Mutational analysis of a minibinder against a Rathayibacter rathayi N-acetyltransferase

The target was an N-acetyltransferase from Rathayibacter rathayi.

Target sequence: MWVLADASHEEALNHFVCADPPKWLWDKHRGRHHPSKWELETQSAIRGLRLPVPEDEGVILAMFGSEIAGVIWLSFDVDETQLLVRAIATHIDYRGTGLGGRLLDEGLRLLEANRLYHQLDCAFWANIHSSNDASKHLFASRGFVDIDESPVGTSPAGLHTWAKAPGLV

Starting minibinder: MEDEHSLSTTPIAKARRRIFVFAAKKGREHGLTQEEAEEAFFFMRGEVEKPENYGATDEELLDLFREWMRLRA

The two are predicted to dock like this:
């Protein structure tokens, strides 16, 4: 069930878990480390949400009973044509269920509705870490392209902007 | 350090976004596929990011798009 997040969801979101493992690891040889630090960064952003978000943003929840199974955070800021997927995450217990794809599909539906309402000629945007293969695969499957990619040679490290042109209709 | 939850405001990032939107719009007007519009984008980005072409105007972007179209013919 898709739910627009409001103040009643803030406490549950403050405890949301999407990183695996859910916190930084430590050992004396490597110090602090994590195999997928972008997951921790997304988890921290979701845990830091204050609700309600500004009117030009939206947080959509995939609810399974009383549980928050997934989160997608959108920006509808039309000033710079920033129809943006700010964050997307599946709760750790719902990984491998296809929920990430359904979250993105719902987010894109809302961004497209907003684009059409405001009659914008704009793209949809997302930022994806160059090492985040799961998100790169997911967003590519929905028509996003990495606009910071190198056409030849090695992909630049770090955070890349991805873009999807709006639908023709 | 750029915030992963908002769009970068550097001149290069803004230019890439502007070029992407421009190529997508012109591709639609000319009946291009999404793949063809993406090819036009990478061509135009490559030309604009050369030191001598920094800061292209809309007219210059249109000229680059038309050049890409001619090269593909």
């Amino acid at each position: 069930m898709w739910v627009l997040a409001d103040a009643s969801h803030e406490e549950a979101l403050n405890h949301f878990v999407c990183a695996d493992p859910p916190k930084w690891l430590w050992d004396k040889h490597r110090g602090r480390h994590h195999p997928s630090k972008w997951e921790l960064e997304t988890q921290s952003a979701i845990r830091g949400l204050r609700l309600p978000v500004p009117e030009d943003e939206g947080v959509i929840l995939a609810m399974f009973g009383s549980e928050i199974a997934g989160v997608i955070w959108l920006s509808f800021d039309v000033d710079e044509t920033q129809l943006l997927v700010r964050a997307i995450a599946t709760h750790i217990d719902y990984r491998g269920t296809g929920l990430g794809g359904r979250l993105l599909d719902e987010g894109l539906r809302l961004l497209e509705a907003n684009r059409l309402y405001h009659q914008l000629d704009c793209a949809f945007w997302a930022n994806i870490h160059s090492s985040n293969d799961a998100s790169k695969h997911l967003f590519a499957s929905r028509g996003f392209v990495d606009i910071d990619e190198s056409p030849v040679g090695t992909s630049p490290a770090g955070l890349h902007t991805w873009a999807k042109a709006p639908g023709l209709v | 350090m750029e915030d992963e939850h908002s769009l970068s405001t550097t001149p290069i990032a803004k230019a890439r976004r502007r070029i992407f939107v421009f190529a997508a719009k012109k591709g639609r007007e000319h009946g291009l596929t999404q793949e063809e519009a993406e090819e036009a984008f990478f061509f135009m980005r490559g030309e604009v990011e050369k030191p001598e072409n920094y800061g292209a105007t809309d007219e210059e972007l249109l000229d680059l798009f038309r050049e890409w179209m001619r090269l593909r013919a």

All structures and binding outcomes below are computational predictions, and none was measured.

Round 1 introduced F20E into the starting design, the initial baseline. Phe20, in the binder's first helix, lay against target Ala123, Trp125, Val145, Ile147, Ala163, Lys164 and Ala165. The variant was predicted to bind far worse and was dropped. It could not be placed reliably on the target, probably because a carboxylate is costly to bury in this largely nonpolar patch and cannot replace the ring's packing.

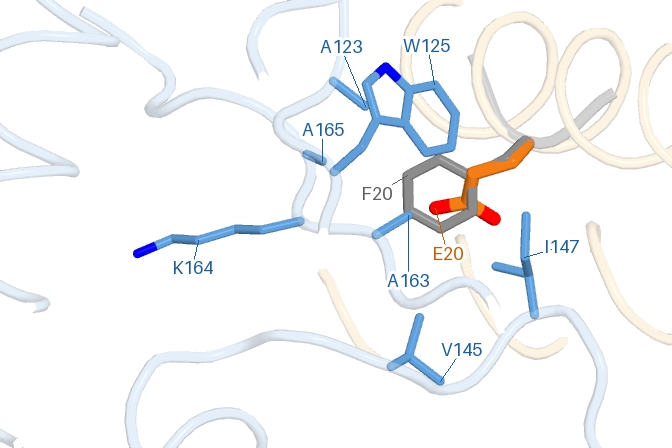
F20E overlaid on the earlier design's pose near target Trp125, Val145 and Ile147, with the old side chain gray, the new one orange and target residues blue. Only one of the repeated predictions is pictured each time, with dashes for its possible hydrogen bonds; the description keeps to bonds found in a majority of the models.

Round 2 paired E4R with F20M. Glu4, in the binder's N-terminal loop, touched target Leu159 and the like-charged Glu41, while Phe20 covered the nonpolar patch. Together the mutations were predicted to weaken binding greatly, and neither was kept. Arg4 formed a salt bridge with target Glu41 and a hydrogen bond with Thr42, but Met20 retained only Ile147. Lost aromatic packing plausibly outweighed the improved charge pairing.

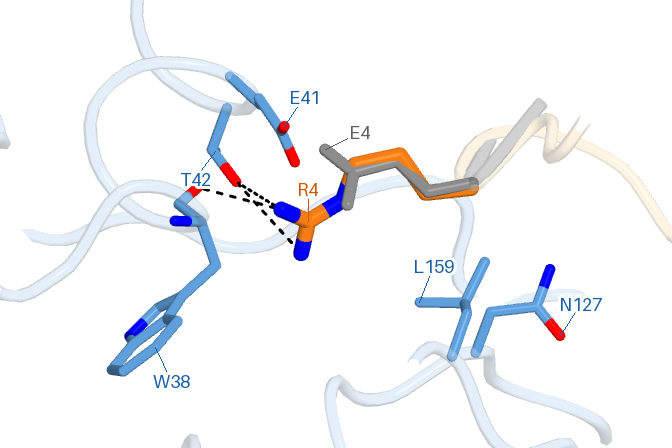
E4R with target Glu41, Thr42, Asn127 and Leu159.

Round 3 combined E4F, again beside target Glu41 and Leu159, with R45F. Arg45, in the binder's second helix, hydrogen-bonded to the backbone of target Ile147 and Glu149. This design was predicted to bind worse and was discarded. Phe4 kept the same neighbors without the charge repulsion, Phe45 made no lasting contact, and binder His5 lost its contact with target Ala45 and a hydrogen bond to Arg86. Either mutation could have been responsible.

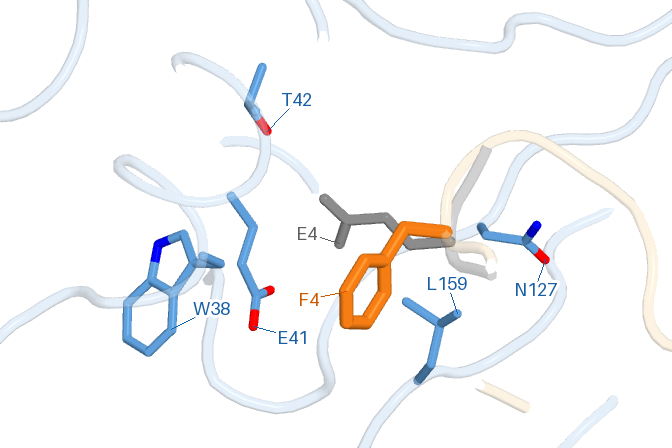
E4F with target Glu41, Thr42 and Leu159.

Round 4 tested R17F and R45Y. Binder Arg17, in the first helix, rested against target Trp125, and Arg45 bonded to the target's loop backbone. The pair was predicted to weaken binding severely and was rejected. No dependable bound structure emerged, leaving no contacts to explain the result.

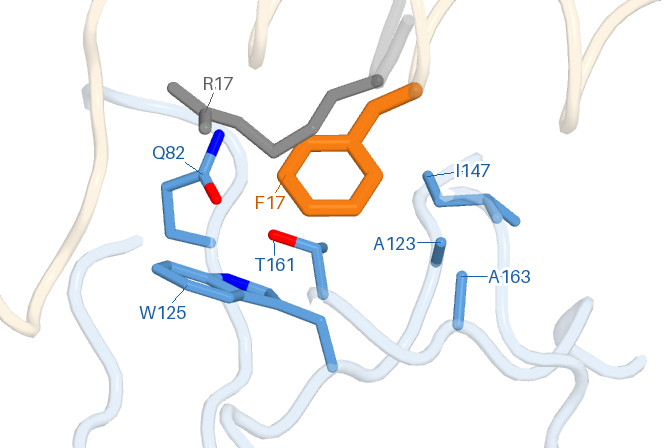
R17F with target Trp125, Ile147 and Ala163.

In round 5, R17M replaced the same Trp125 partner, and E38Q neutralized a second-helix residue touching target Val145. The variant was predicted to bind worse, so the baseline stood. Met17 reached target Ile147 and Ala163 as well as Trp125, and Gln38 stayed on Val145. However, the binder shifted, and its N-terminal loop lost contact with target Leu159 and Ala45. Local gains may have been paid for elsewhere in the interface.

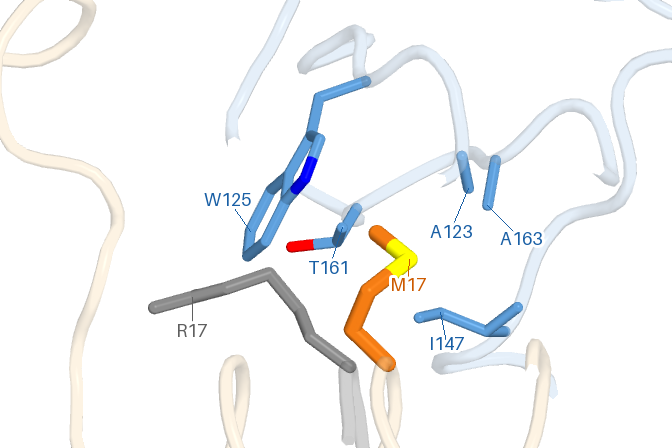
R17M with target Trp125, Ile147 and Ala163.

Round 6 made L7F in the binder's N-terminal loop, where leucine sat against the target strand residues Gln82, Leu84 and Trp125. Predicted binding was essentially unchanged, and leucine was retained. Phe7 met the same residues, suggesting that the site accepted a larger hydrophobic group without rewarding it.

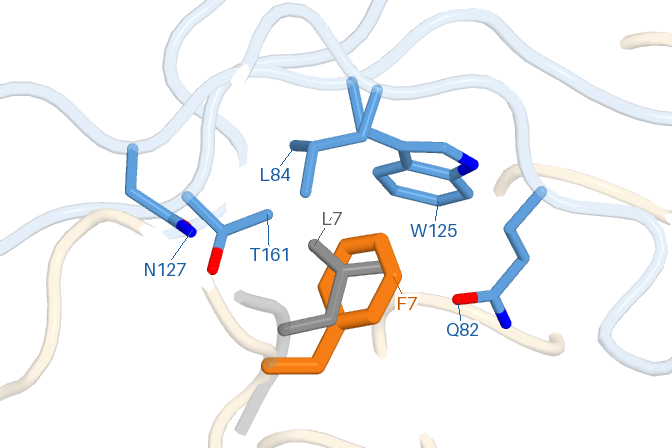
L7F with target Gln82, Leu84 and Trp125.

Round 7 examined R45I, removing the binder side chain that bonded to target Ile147 and Glu149. The variant was predicted to bind about as well as the baseline and was not adopted. Ile45 only grazed target Pro151, while binder Arg16 gained a hydrogen bond to the Ile147 backbone. Arg45 therefore appeared dispensable, perhaps because Arg16 could compensate.

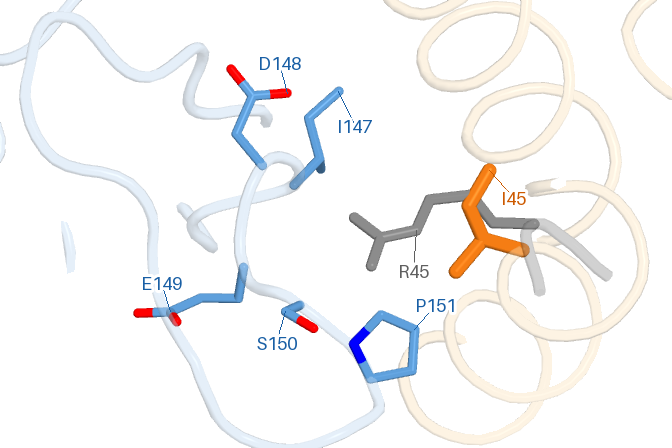
R45I with target Ile147, Glu149 and Pro151.

Round 8 joined A24M and F41L. Binder Ala24, in the first helix, brushed target Ala165, and Phe41, in the second, contacted Ile147. The mutations were predicted to weaken binding and were set aside. Met24 packed against target Ala165 and Leu168, but Leu41 made no stable contact, and binder Phe20 lost Trp125 and Val145. Added bulk at position 24 or reduced support at position 41 may have unseated that ring.

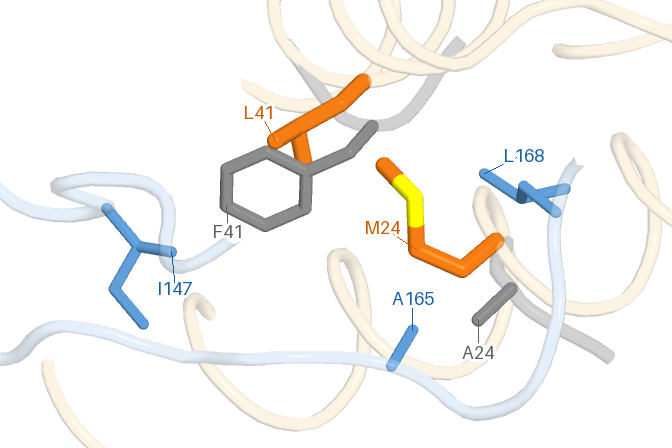
A24M and F41L with target Ile147, Ala165 and Leu168.

Round 9 introduced L7G and F41K, replacing the binder's contacts with target Gln82, Leu84 and Trp125 at one site and Ile147 at the other. The design was predicted to bind much worse and was abandoned. Its placement was unreliable. Glycine removes the side chain and loosens a loop, while lysine brings charge to a nonpolar contact, so both may have contributed.

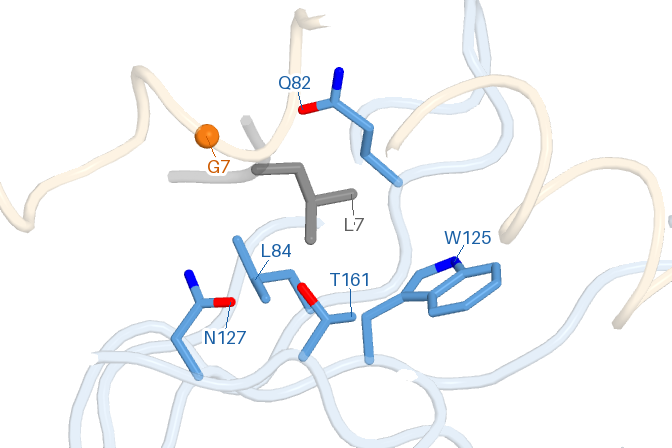
L7G overlaid on the earlier design's pose near target Gln82, Leu84 and Trp125.

Round 10 paired E4P with H5F in the binder's N-terminal loop. Glu4 lay by target Glu41 and Leu159, and His5 touched Ala45 and Trp73 and hydrogen-bonded with Arg86. The variant was predicted to bind better and became the baseline. Pro4 kept the backbone hydrogen bond to target Asn127. Phe5 lay against Glu41, Thr42 and Ala45 of a target helix and Ala87 of a strand, preserving its backbone bond to Arg86. Relieved repulsion, a stiffer loop and broader packing were all plausible causes, but the mutations were not separated.

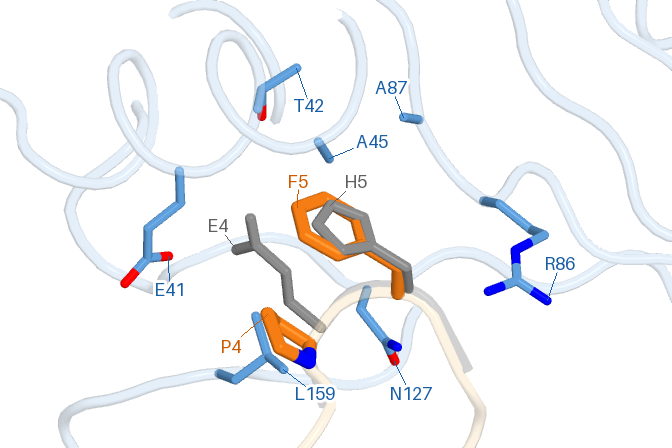
E4P and H5F with target Glu41, Thr42, Ala45, Arg86, Ala87 and Asn127.

Round 11 added P51T in the binder's second helix, where proline had no persistent target contact. This was predicted to strengthen binding, and it joined E4P and H5F in the baseline. Thr51 also stayed clear of the target, so contacts did not explain the gain. An effect on the binder's own fold was possible.

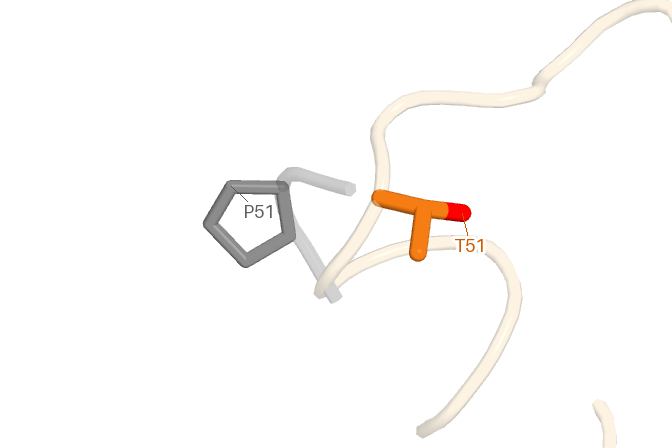
P51T, with no target residue close enough to be drawn.

Round 12 tested K25M at a first-helix position that, in this baseline, only skimmed target Asp121. The mutation was predicted to leave binding much the same and was not kept. Met25 contacted target Asp121 and Pro166, perhaps trading a weak charge attraction for equally modest packing.

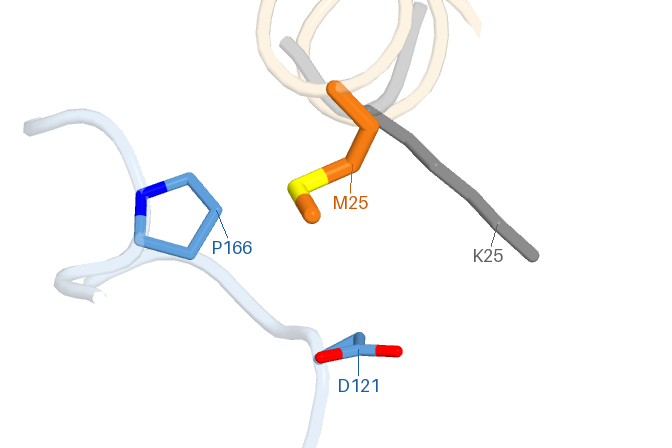
K25M with target Asp121 and Pro166.

In round 13, Q34F altered a second-helix residue that hydrogen-bonded to the backbone of target Gly143 and Val169. No appreciable change in binding was predicted, and glutamine stayed. Phe34 rested against target Gly143, Val145 and Leu168, and this packing may have just offset the lost hydrogen bonds.

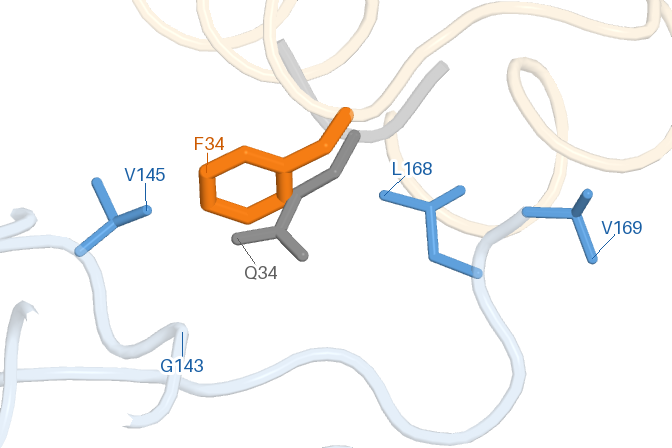
Q34F with target Gly143, Val145, Leu168 and Val169.

Round 14 made F42I, where the binder's second helix touched target Val145. The variant was predicted to bind comparably and was not carried forward. Ile42 contacted target Pro151 instead, apparently exchanging one nonpolar partner for another.

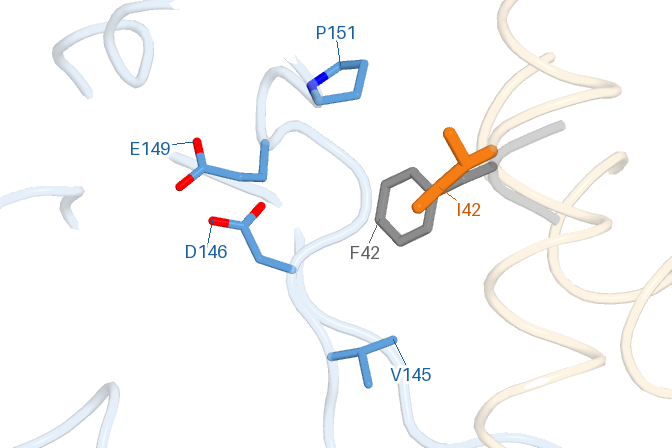
F42I with target Val145 and Pro151.

Round 15 combined R17G and R28P in the binder's first helix. Arg17 lay against target Trp125, while Arg28 formed a salt bridge with Asp121, bonded to the Pro166 backbone and touched Leu168. The pair was predicted to weaken binding and was rejected. Gly17 came only marginally into contact with target Trp125 and Ile147, and Pro28 held none of the arginine's partners. Both residues also tend to destabilize helices, which may have compounded the losses.

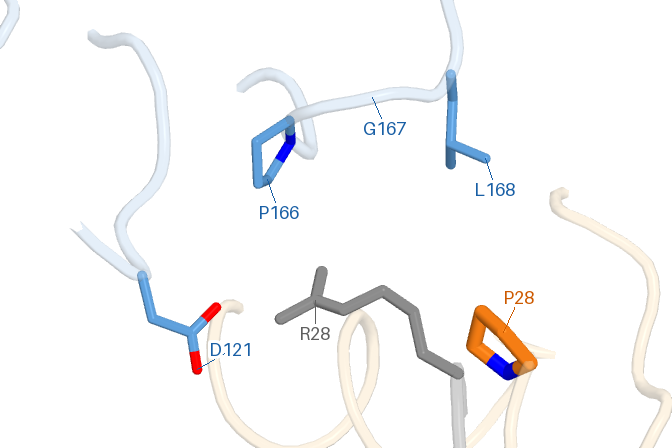
R28P with target Asp121, Pro166 and Leu168.

Round 16 reversed a binder charge with E38K, beside target Val145. Predicted binding held about level, and the baseline was retained. Lys38 still touched Val145, suggesting that the side chain's carbon stem mattered more than its charge.

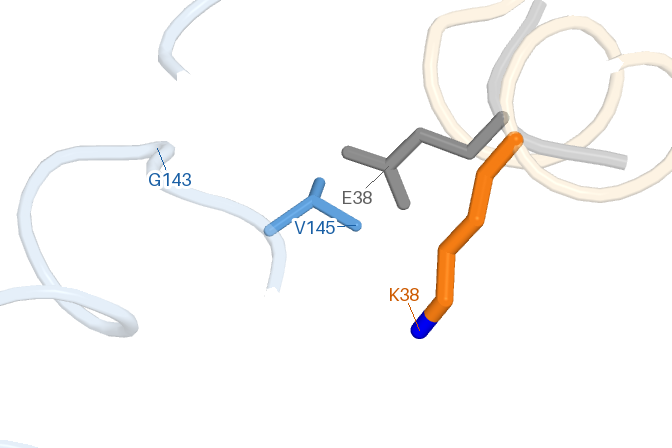
E38K with target Gly143 and Val145.

Round 17 introduced A37K at a second-helix position in faint contact with target Leu168. The design was predicted to bind similarly and was not adopted. Lys37 found no regular partner, probably because it extended into solvent.

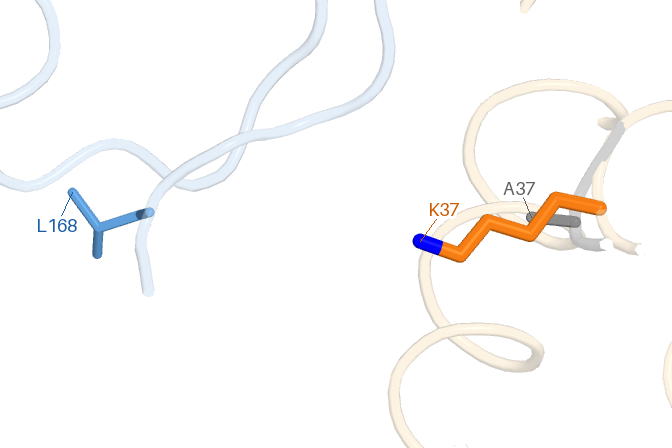
A37K with target Leu168.

Round 18 tested L32K in the loop between the binder's first two helices, where leucine had no sustained target contact. This was predicted to make little difference to binding, and leucine remained. Lys32 merely brushed target Leu168, consistent with a peripheral position.

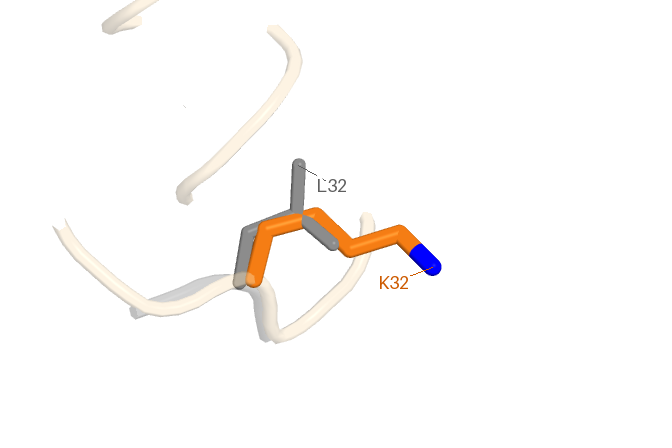
L32K, with no target residue close enough to be drawn.

The best design carried E4P, H5F and P51T. It was predicted to bind far better than the starting design, with a confidently modelled interface that also included a salt bridge from binder Asp3 to target Arg86.

Final sequence: MEDPFSLSTTPIAKARRRIFVFAAKKGREHGLTQEEAEEAFFFMRGEVEKTENYGATDEELLDLFREWMRLRA

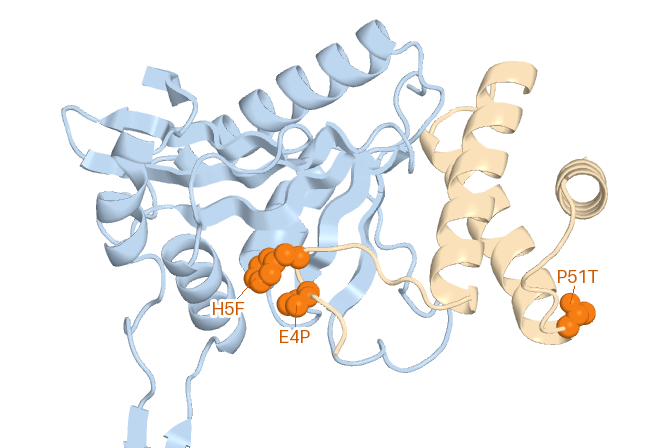
The final complex, with the target pale blue, the binder pale orange and side chains that differ from the start as orange spheres.

Overall, the predictions favored two anchoring regions. One was the binder's first helix, with an aromatic ring at position 20 covering target Trp125, Val145, Ile147 and their neighbors. Around it, Phe41 met target Ile147, Arg17 met Trp125, and Arg16 and Arg28 paired with Asp148 and Asp121. Positions 17, 28 and 41 were changed only in double mutants, always unfavorably, so the case for keeping each was suggestive. The other region was the binder's N-terminal loop, with backbone hydrogen bonds to target Arg86 and Asn127, leucine or phenylalanine at position 7, and Pro4 together with Phe5. Away from the interface, threonine was preferred to proline at position 51.

Binder positions 25, 32, 34, 37, 38, 42 and 45 each tolerated a single substitution without predicted benefit. The predictions argued against burying charge at position 20 and, less directly, against shrinking the hydrophobic anchors, putting glycine and proline into the first helix, or gaining local contacts at the expense of Phe20 or the N-terminal loop.